The starting design was a 126-residue nanobody modelled against a putative tail fiber protein from Bacillota, with its CDR3 loop lying along one of the target's strands. All structures and binding effects described here were computed, and none was measured.

Target sequence: MYPQNVDQFPEKLNKKQTGFYVVEEKIPMVDGFFEGDLAHDSINNGSVLVYTGSKLTGEQVLAYTLSLPGEEPWRRIIKVFSTAEFVYVTYETPGDIVEAADINVVQNSIVNTQTELERHKADQACHIQNAEIDGGSFL

Starting nanobody: EVQLLESGGGLVQPGGSLRLSCAASGFIFRVDVMSWVRQAPGKGPEWVSGITIVWGTTYYADSVQGRFTISRDNSKNTLYLQMNSLRAEDTAVYYCARKGLEDGILEVPSLDFDSRGQGTLVTVSS

Predicted complex (target, then binder):
Amino acid sequence: MYPQNVDQFPEKLNKKQTGFYVVEEKIPMVDGFFEGDLAHDSINNGSVLVYTGSKLTGEQVLAYTLSLPGEEPWRRIIKVFSTAEFVYVTYETPGDIVEAADINVVQNSIVNTQTELERHKADQACHIQNAEIDGGSFL
Amino acid sequence: EVQLLESGGGLVQPGGSLRLSCAASGFIFRVDVMSWVRQAPGKGPEWVSGITIVWGTTYYADSVQGRFTISRDNSKNTLYLQMNSLRAEDTAVYYCARKGLEDGILEVPSLDFDSRGQGTLVTVSS
């Protein structure tokens, strides 16, 4: 059975020696709340803006906090409170850090794909063999 | 529709100062990264300075660091470049350029702009 969904991986941003990226993320609110990682690393906390509309439109959301895990200080976790269906978080980042876990996620996707491909090949070969055994009368 | 109009260029002696202005209209000024780009005669474009959305984080090319100051006034939709201690090699046409968030990511600095103005000539000569 072919996979029904294609794995999606967040695009990583090359780390800049000078300069930065400005990023906007659309974040779905659930029951007026969101808590989760921002998509990119080493975010400048002072640059963070939260709005109810894209490109700093709608209303500014002030009811949010940022935190960073002590063992992973490049991560940013945001908690946001808003009655809007989505909020848009804008920030500056010099780019991303690639972790071993990032590589493992990609490797798992490759292994799962290869495993399903091998299962599909074996299934087709088995069906052909079984048809030939029975198919002496189909011919 | 999008308009960027540079002004303030002119002839100045080495060591002198000029202040460039860029009047902007036809887009939401505060949400774009604004840059100054210059092109000397016979050369390709060179990014000079940039300023980010809202917070106004500033960035400078090494060649102008400490001599030039970029600023923006979001209430007047105007970008500025204060140029001090001018040198002959600063002679160029100076362009105001904008780049907005497209697909949620914007790299700074960049020479890939959504719009730029017609430019204002700065000549530094004895």

Numbering runs sequentially along each chain, without an antibody scheme. The binder's G104, L106 and V108 formed backbone hydrogen bonds with target E24, V22 and F20, respectively. Between them, I105 rested on target L13 and V23, while E107 met target Y21 and formed a salt bridge with K16. CDR2 covered target F20, S47, L49 and E92, and CDR1 reached target L56. Each candidate was built on the best design so far, called the template.

## Candidate 1: G104L

G104L was expected to hurt. Glycine had paired with the backbone of target E24, but with leucine the nanobody could not be placed reliably. The loop may favor glycine's flexibility here.

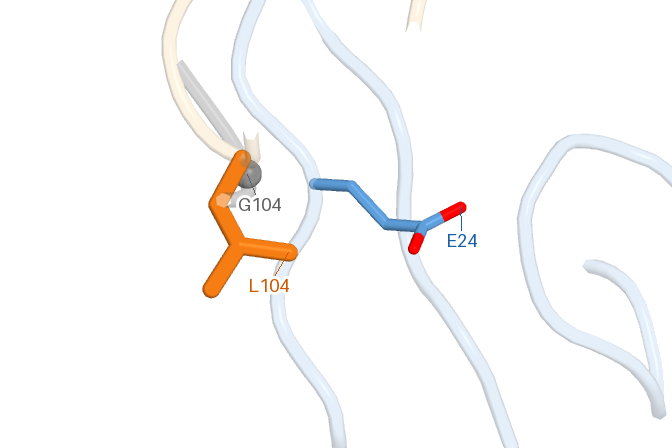
G104L beside target E24, with the old side chain in gray, the new in orange and the target in blue. Here and below, any dashes link polar atoms that lie close in one sampled model; the text goes by what most predictions agree on, which may be fewer bonds.

## Candidate 2: L101Y and G104E

With L101Y and G104E, the modelled interaction got weaker. Tyrosine kept leucine's contact with target V22 and added packing and a hydrogen bond at K55, while E104 retained the backbone bond to target E24. Placing two acids together may have cost something, but neither change was isolated.

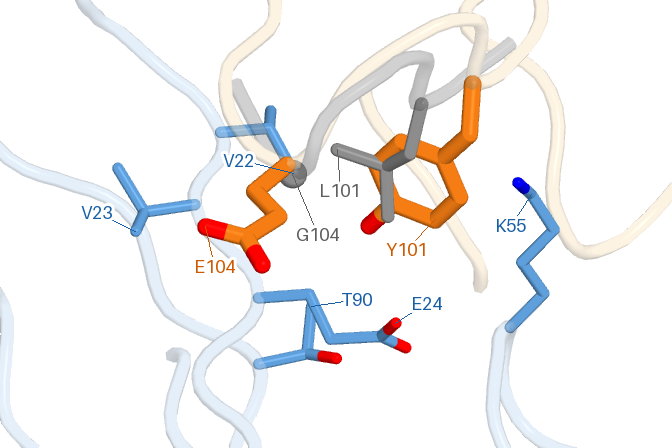
L101Y and G104E near target V22, E24 and K55.

## Candidate 3: E107W

E107W was computed to be unfavorable. It removed the charge that paired with target K16 and left no dependable pose. The large ring may have been hard to accommodate near target Y21.

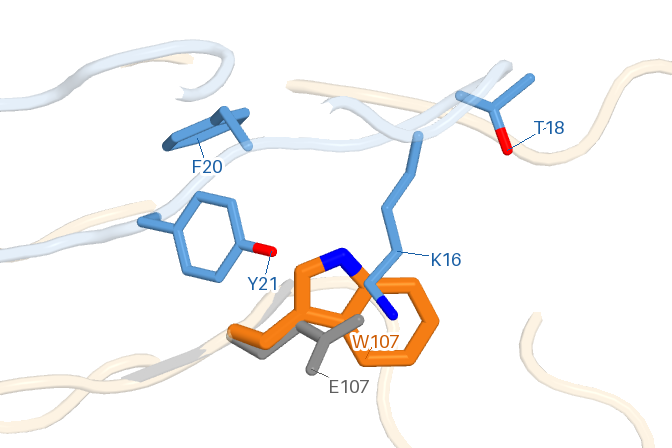
E107W with target K16, F20 and Y21.

## Candidate 4: W55F

W55F left predicted binding about the same, and the template stayed. The smaller ring in CDR2 kept tryptophan's contact with target L49 and gave up S47 at no evident cost.

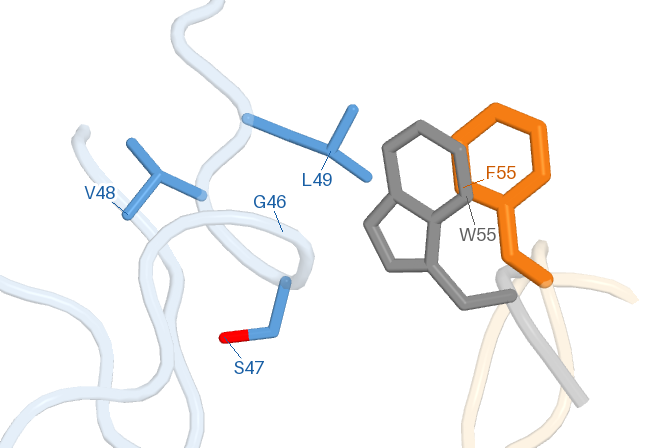
W55F beside target S47 and L49.

## Candidate 5: I105V

The score was essentially unmoved by I105V. Although one carbon shorter, valine still reached target L13 and V23 and also touched Y21, preserving a hydrophobic contact.

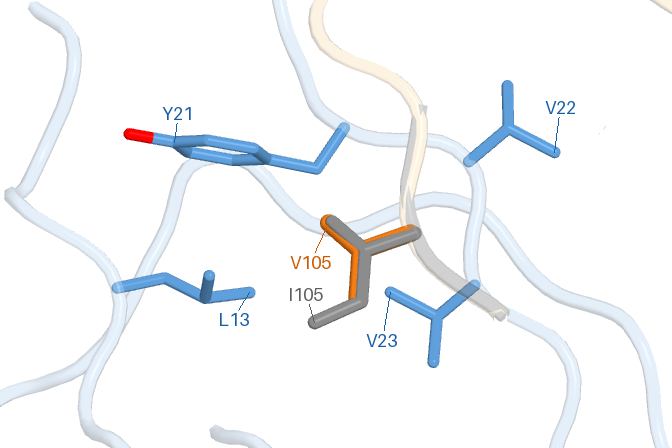
I105V among target L13, Y21 and V23.

## Candidate 6: T57Y and E107F

The candidate carrying T57Y and E107F was predicted to bind far more weakly. Rings replaced a threonine that grazed target E92 and the glutamate paired with target K16. The resulting pose was too uncertain to interpret, and the blame could not be divided.

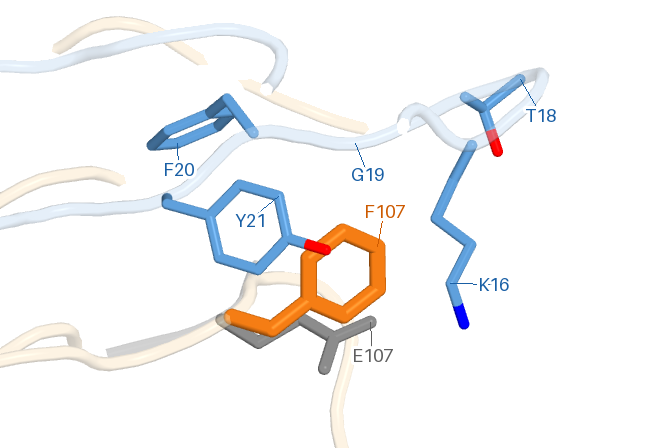
E107F near target K16, F20 and Y21.

## Candidate 7: I53F

I53F was computed to be roughly neutral. Isoleucine had only brushed target V22, L56 and T90, whereas phenylalanine settled against all three. Fuller packing did not translate into a predicted gain.

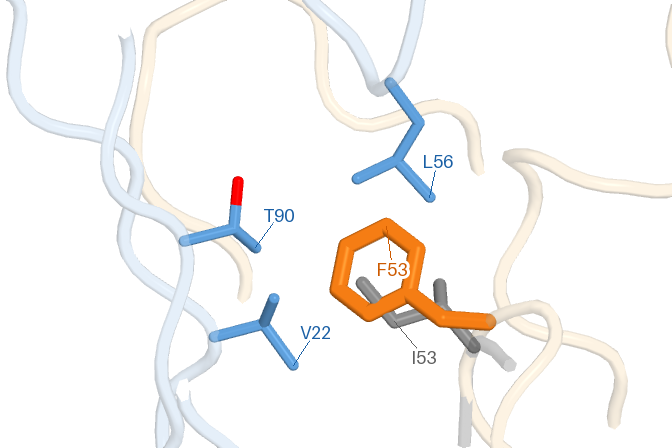
I53F facing target V22, L56 and T90.

## Candidate 8: W55Y

W55Y was expected to make little difference. Like phenylalanine, tyrosine held on to target L49 and lost S47, suggesting that this position did not depend on tryptophan's double ring.

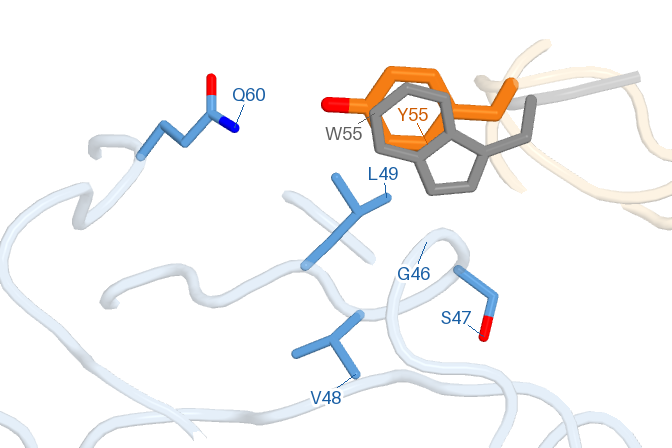
W55Y alongside target S47, L49 and Q60.

## Candidate 9: P109Q

P109Q was inferior by the score. Proline had skimmed target K16 and G19, and glutamine made a hydrogen bond to target T18. That bond may not have repaid the loss of proline's rigidity next to the paired strand.

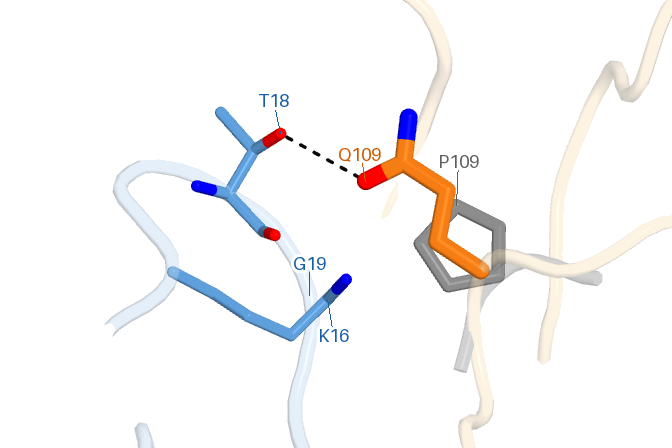
P109Q with target K16, T18 and G19.

## Candidate 10: T57N and E107D

Together, T57N and E107D were expected to hurt. Binder N57 and Y59 both gained hydrogen bonds to target E92. The shorter aspartate kept the salt bridge to target K16 and the contact with Y21, but stopped packing against the lysine. These contacts did not clearly explain the decline.

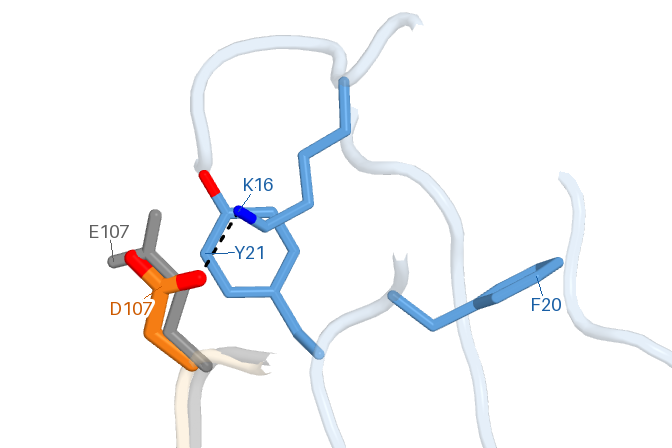
E107D beside target K16, F20 and Y21.

## Candidate 11: W55Q and V108F

Combining W55Q with V108F left the modelled interaction about as strong as before. Glutamine lost tryptophan's hold on target S47 and L49, while F108 kept valine's backbone bond and packing with target F20. Binder L106 also gained contact with target V22, so gains and losses may have cancelled.

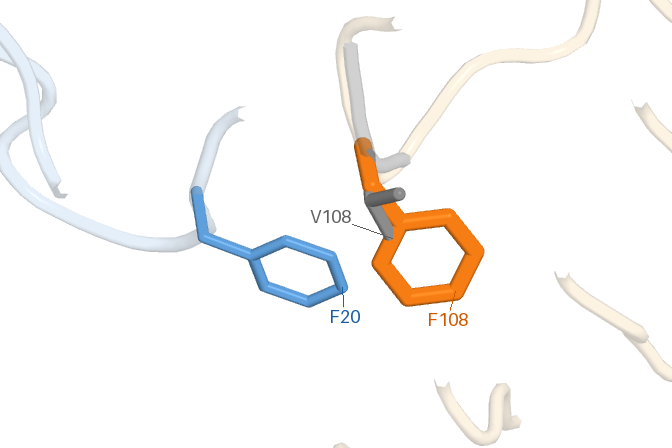
V108F against target F20.

## Candidate 12: E107H

E107H was computed to be strongly unfavorable. Glutamate's contacts with target K16 and Y21 gave way to an unreliable pose. Histidine is much smaller than tryptophan, so the difficulty may have involved ring shape as well as bulk.

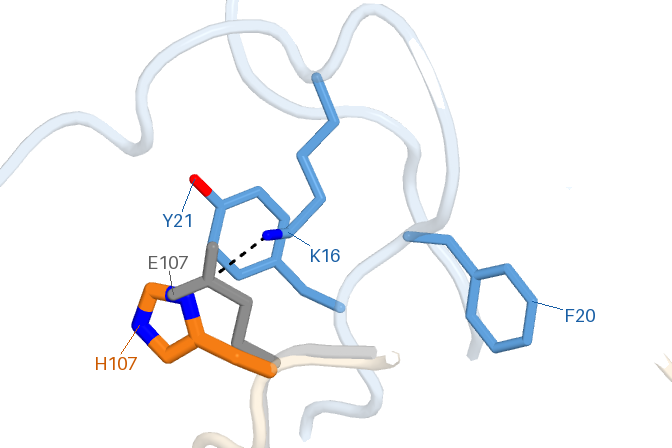
E107H near target K16, F20 and Y21.

## Candidate 13: L106V

With L106V, the nanobody was predicted to bind more tightly, and it became the template. The backbone bond to target V22 persisted, and binder V33 gained contact with that residue, while W55 left target L49. Valine branches close to the backbone and favors extended strands, which may have steadied the pairing.

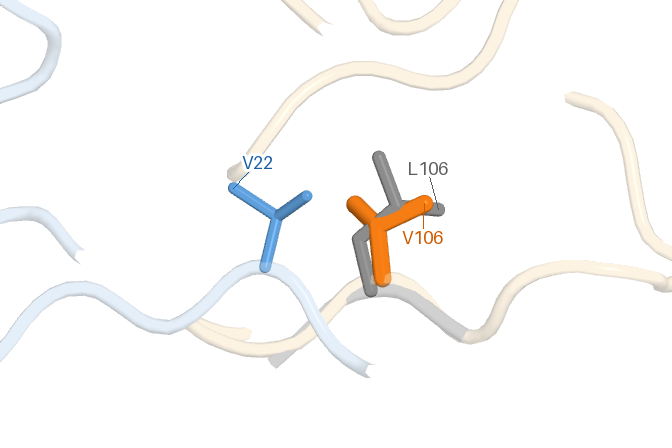
L106V opposite target V22.

## Candidate 14: F29S

F29S was superior by the score and was carried forward with V106. Phenylalanine had made no lasting target contact, and serine only grazed target K55. Nearby, however, R30 gained a hydrogen bond to target Y51, V31 met target K55 and V54 met target L56. Removing the ring may have let the loops resettle, outweighing lost contacts from V33 to target V22 and from T52 to target E92.

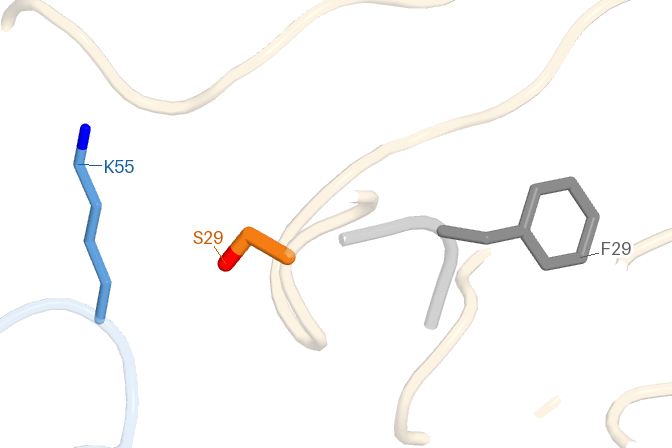
F29S near target K55, with the old binder laid onto the new pose.

## Candidate 15: E107D

On its own, E107D left predicted binding about level and was not kept. Aspartate again preserved the salt bridge to target K16 and the contact with Y21. This cast suspicion on T57N in candidate 10, although the template had since changed.

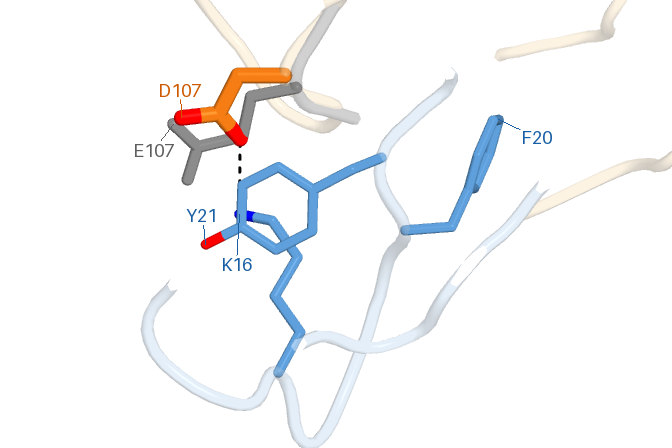
E107D with target K16, F20 and Y21.

## Candidate 16: E107I and F113V

The modelled interaction got stronger with E107I and F113V, and both entered the template. Isoleucine rested on target Y21 with no salt bridge to K16, while neither residue at binder position 113 held a steady target contact. V106 gained packing on target V22 as L101 lost it, and I105 left target V23. A strand-favoring, nonpolar residue at 107 plausibly suited the tyrosine surface, but F113V could have contributed indirectly.

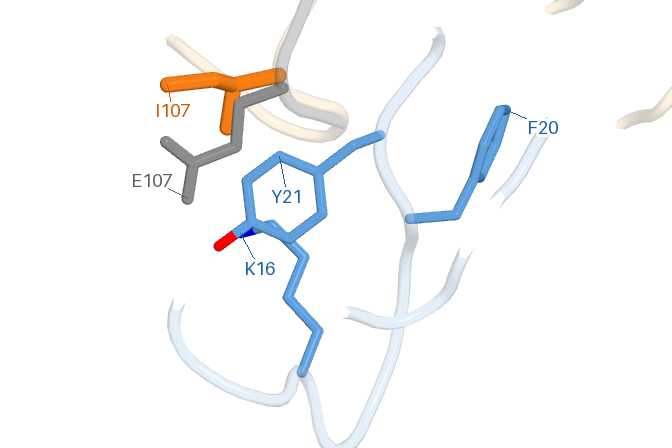
E107I beside target K16, F20 and Y21.

## Candidate 17: T52F

T52F was expected to hurt badly. Threonine had leaned on target F20, whereas phenylalanine met V22. Hydrogen bonds from R30 to target Y51 and from T57 to target E92 disappeared, suggesting that the ring disturbed both CDR1 and CDR2.

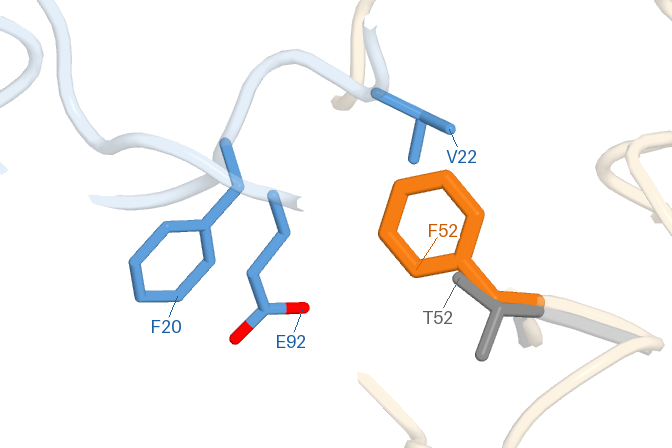
T52F among target F20, V22 and E92.

## Candidate 18: I105T

I105T was far inferior by the score. Isoleucine had touched target L13 and Y21, but threonine reached only Y21. Since the similarly shaped valine was tolerated on an earlier template, the likely problem was a hydroxyl in a hydrophobic patch.

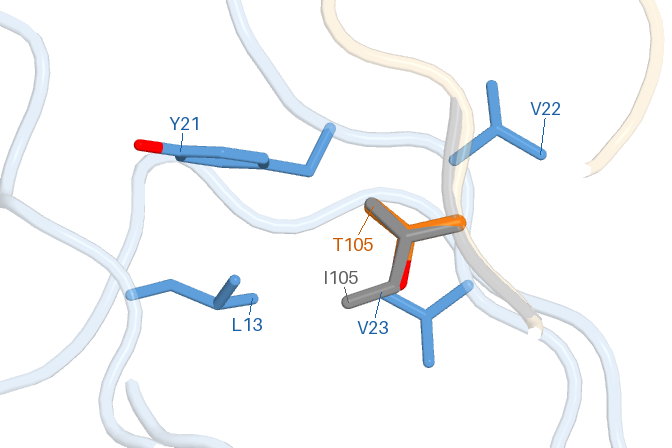
I105T near target L13, Y21 and V23.

## The resulting design

Candidate 16 was the best overall. Carrying F29S, L106V, E107I and F113V, it had a confidently modelled interface and was predicted to bind far more tightly than the start.

Final nanobody: EVQLLESGGGLVQPGGSLRLSCAASGFISRVDVMSWVRQAPGKGPEWVSGITIVWGTTYYADSVQGRFTISRDNSKNTLYLQMNSLRAEDTAVYYCARKGLEDGIVIVPSLDVDSRGQGTLVTVSS

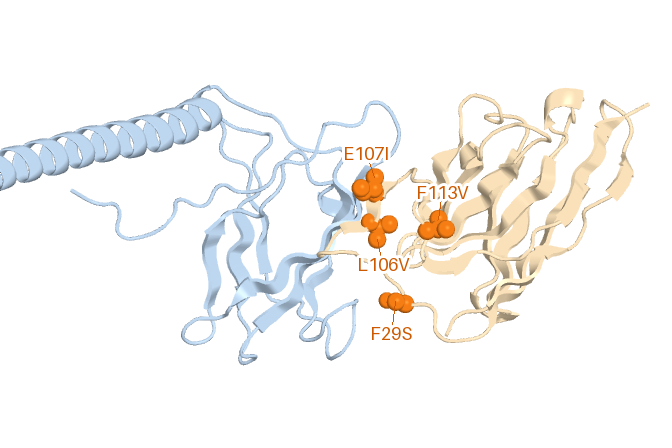
The final complex, with the target in pale blue, the binder in pale orange and the changed side chains as orange spheres.

The predictions favored a CDR3 that paired with target F20, V22 and E24 through the backbone of binder positions 108, 106 and 104. The preferred residues were glycine at 104, a nonpolar branched side chain at 105, valine at 106 and proline at 109. Position 107 accepted either acid or, alongside V113, isoleucine, so the salt bridge to target K16 appeared dispensable.

Outside CDR3, the favored arrangement had serine at binder position 29 and a compact threonine at 52, with R30, V31 and V54 gathered around target L56. Positions 53 and 55 tolerated substitution without a predicted gain. The changes to avoid, by these predictions, were rings at 52 or 107, a polar side chain at 105, and larger residues in place of G104 or P109.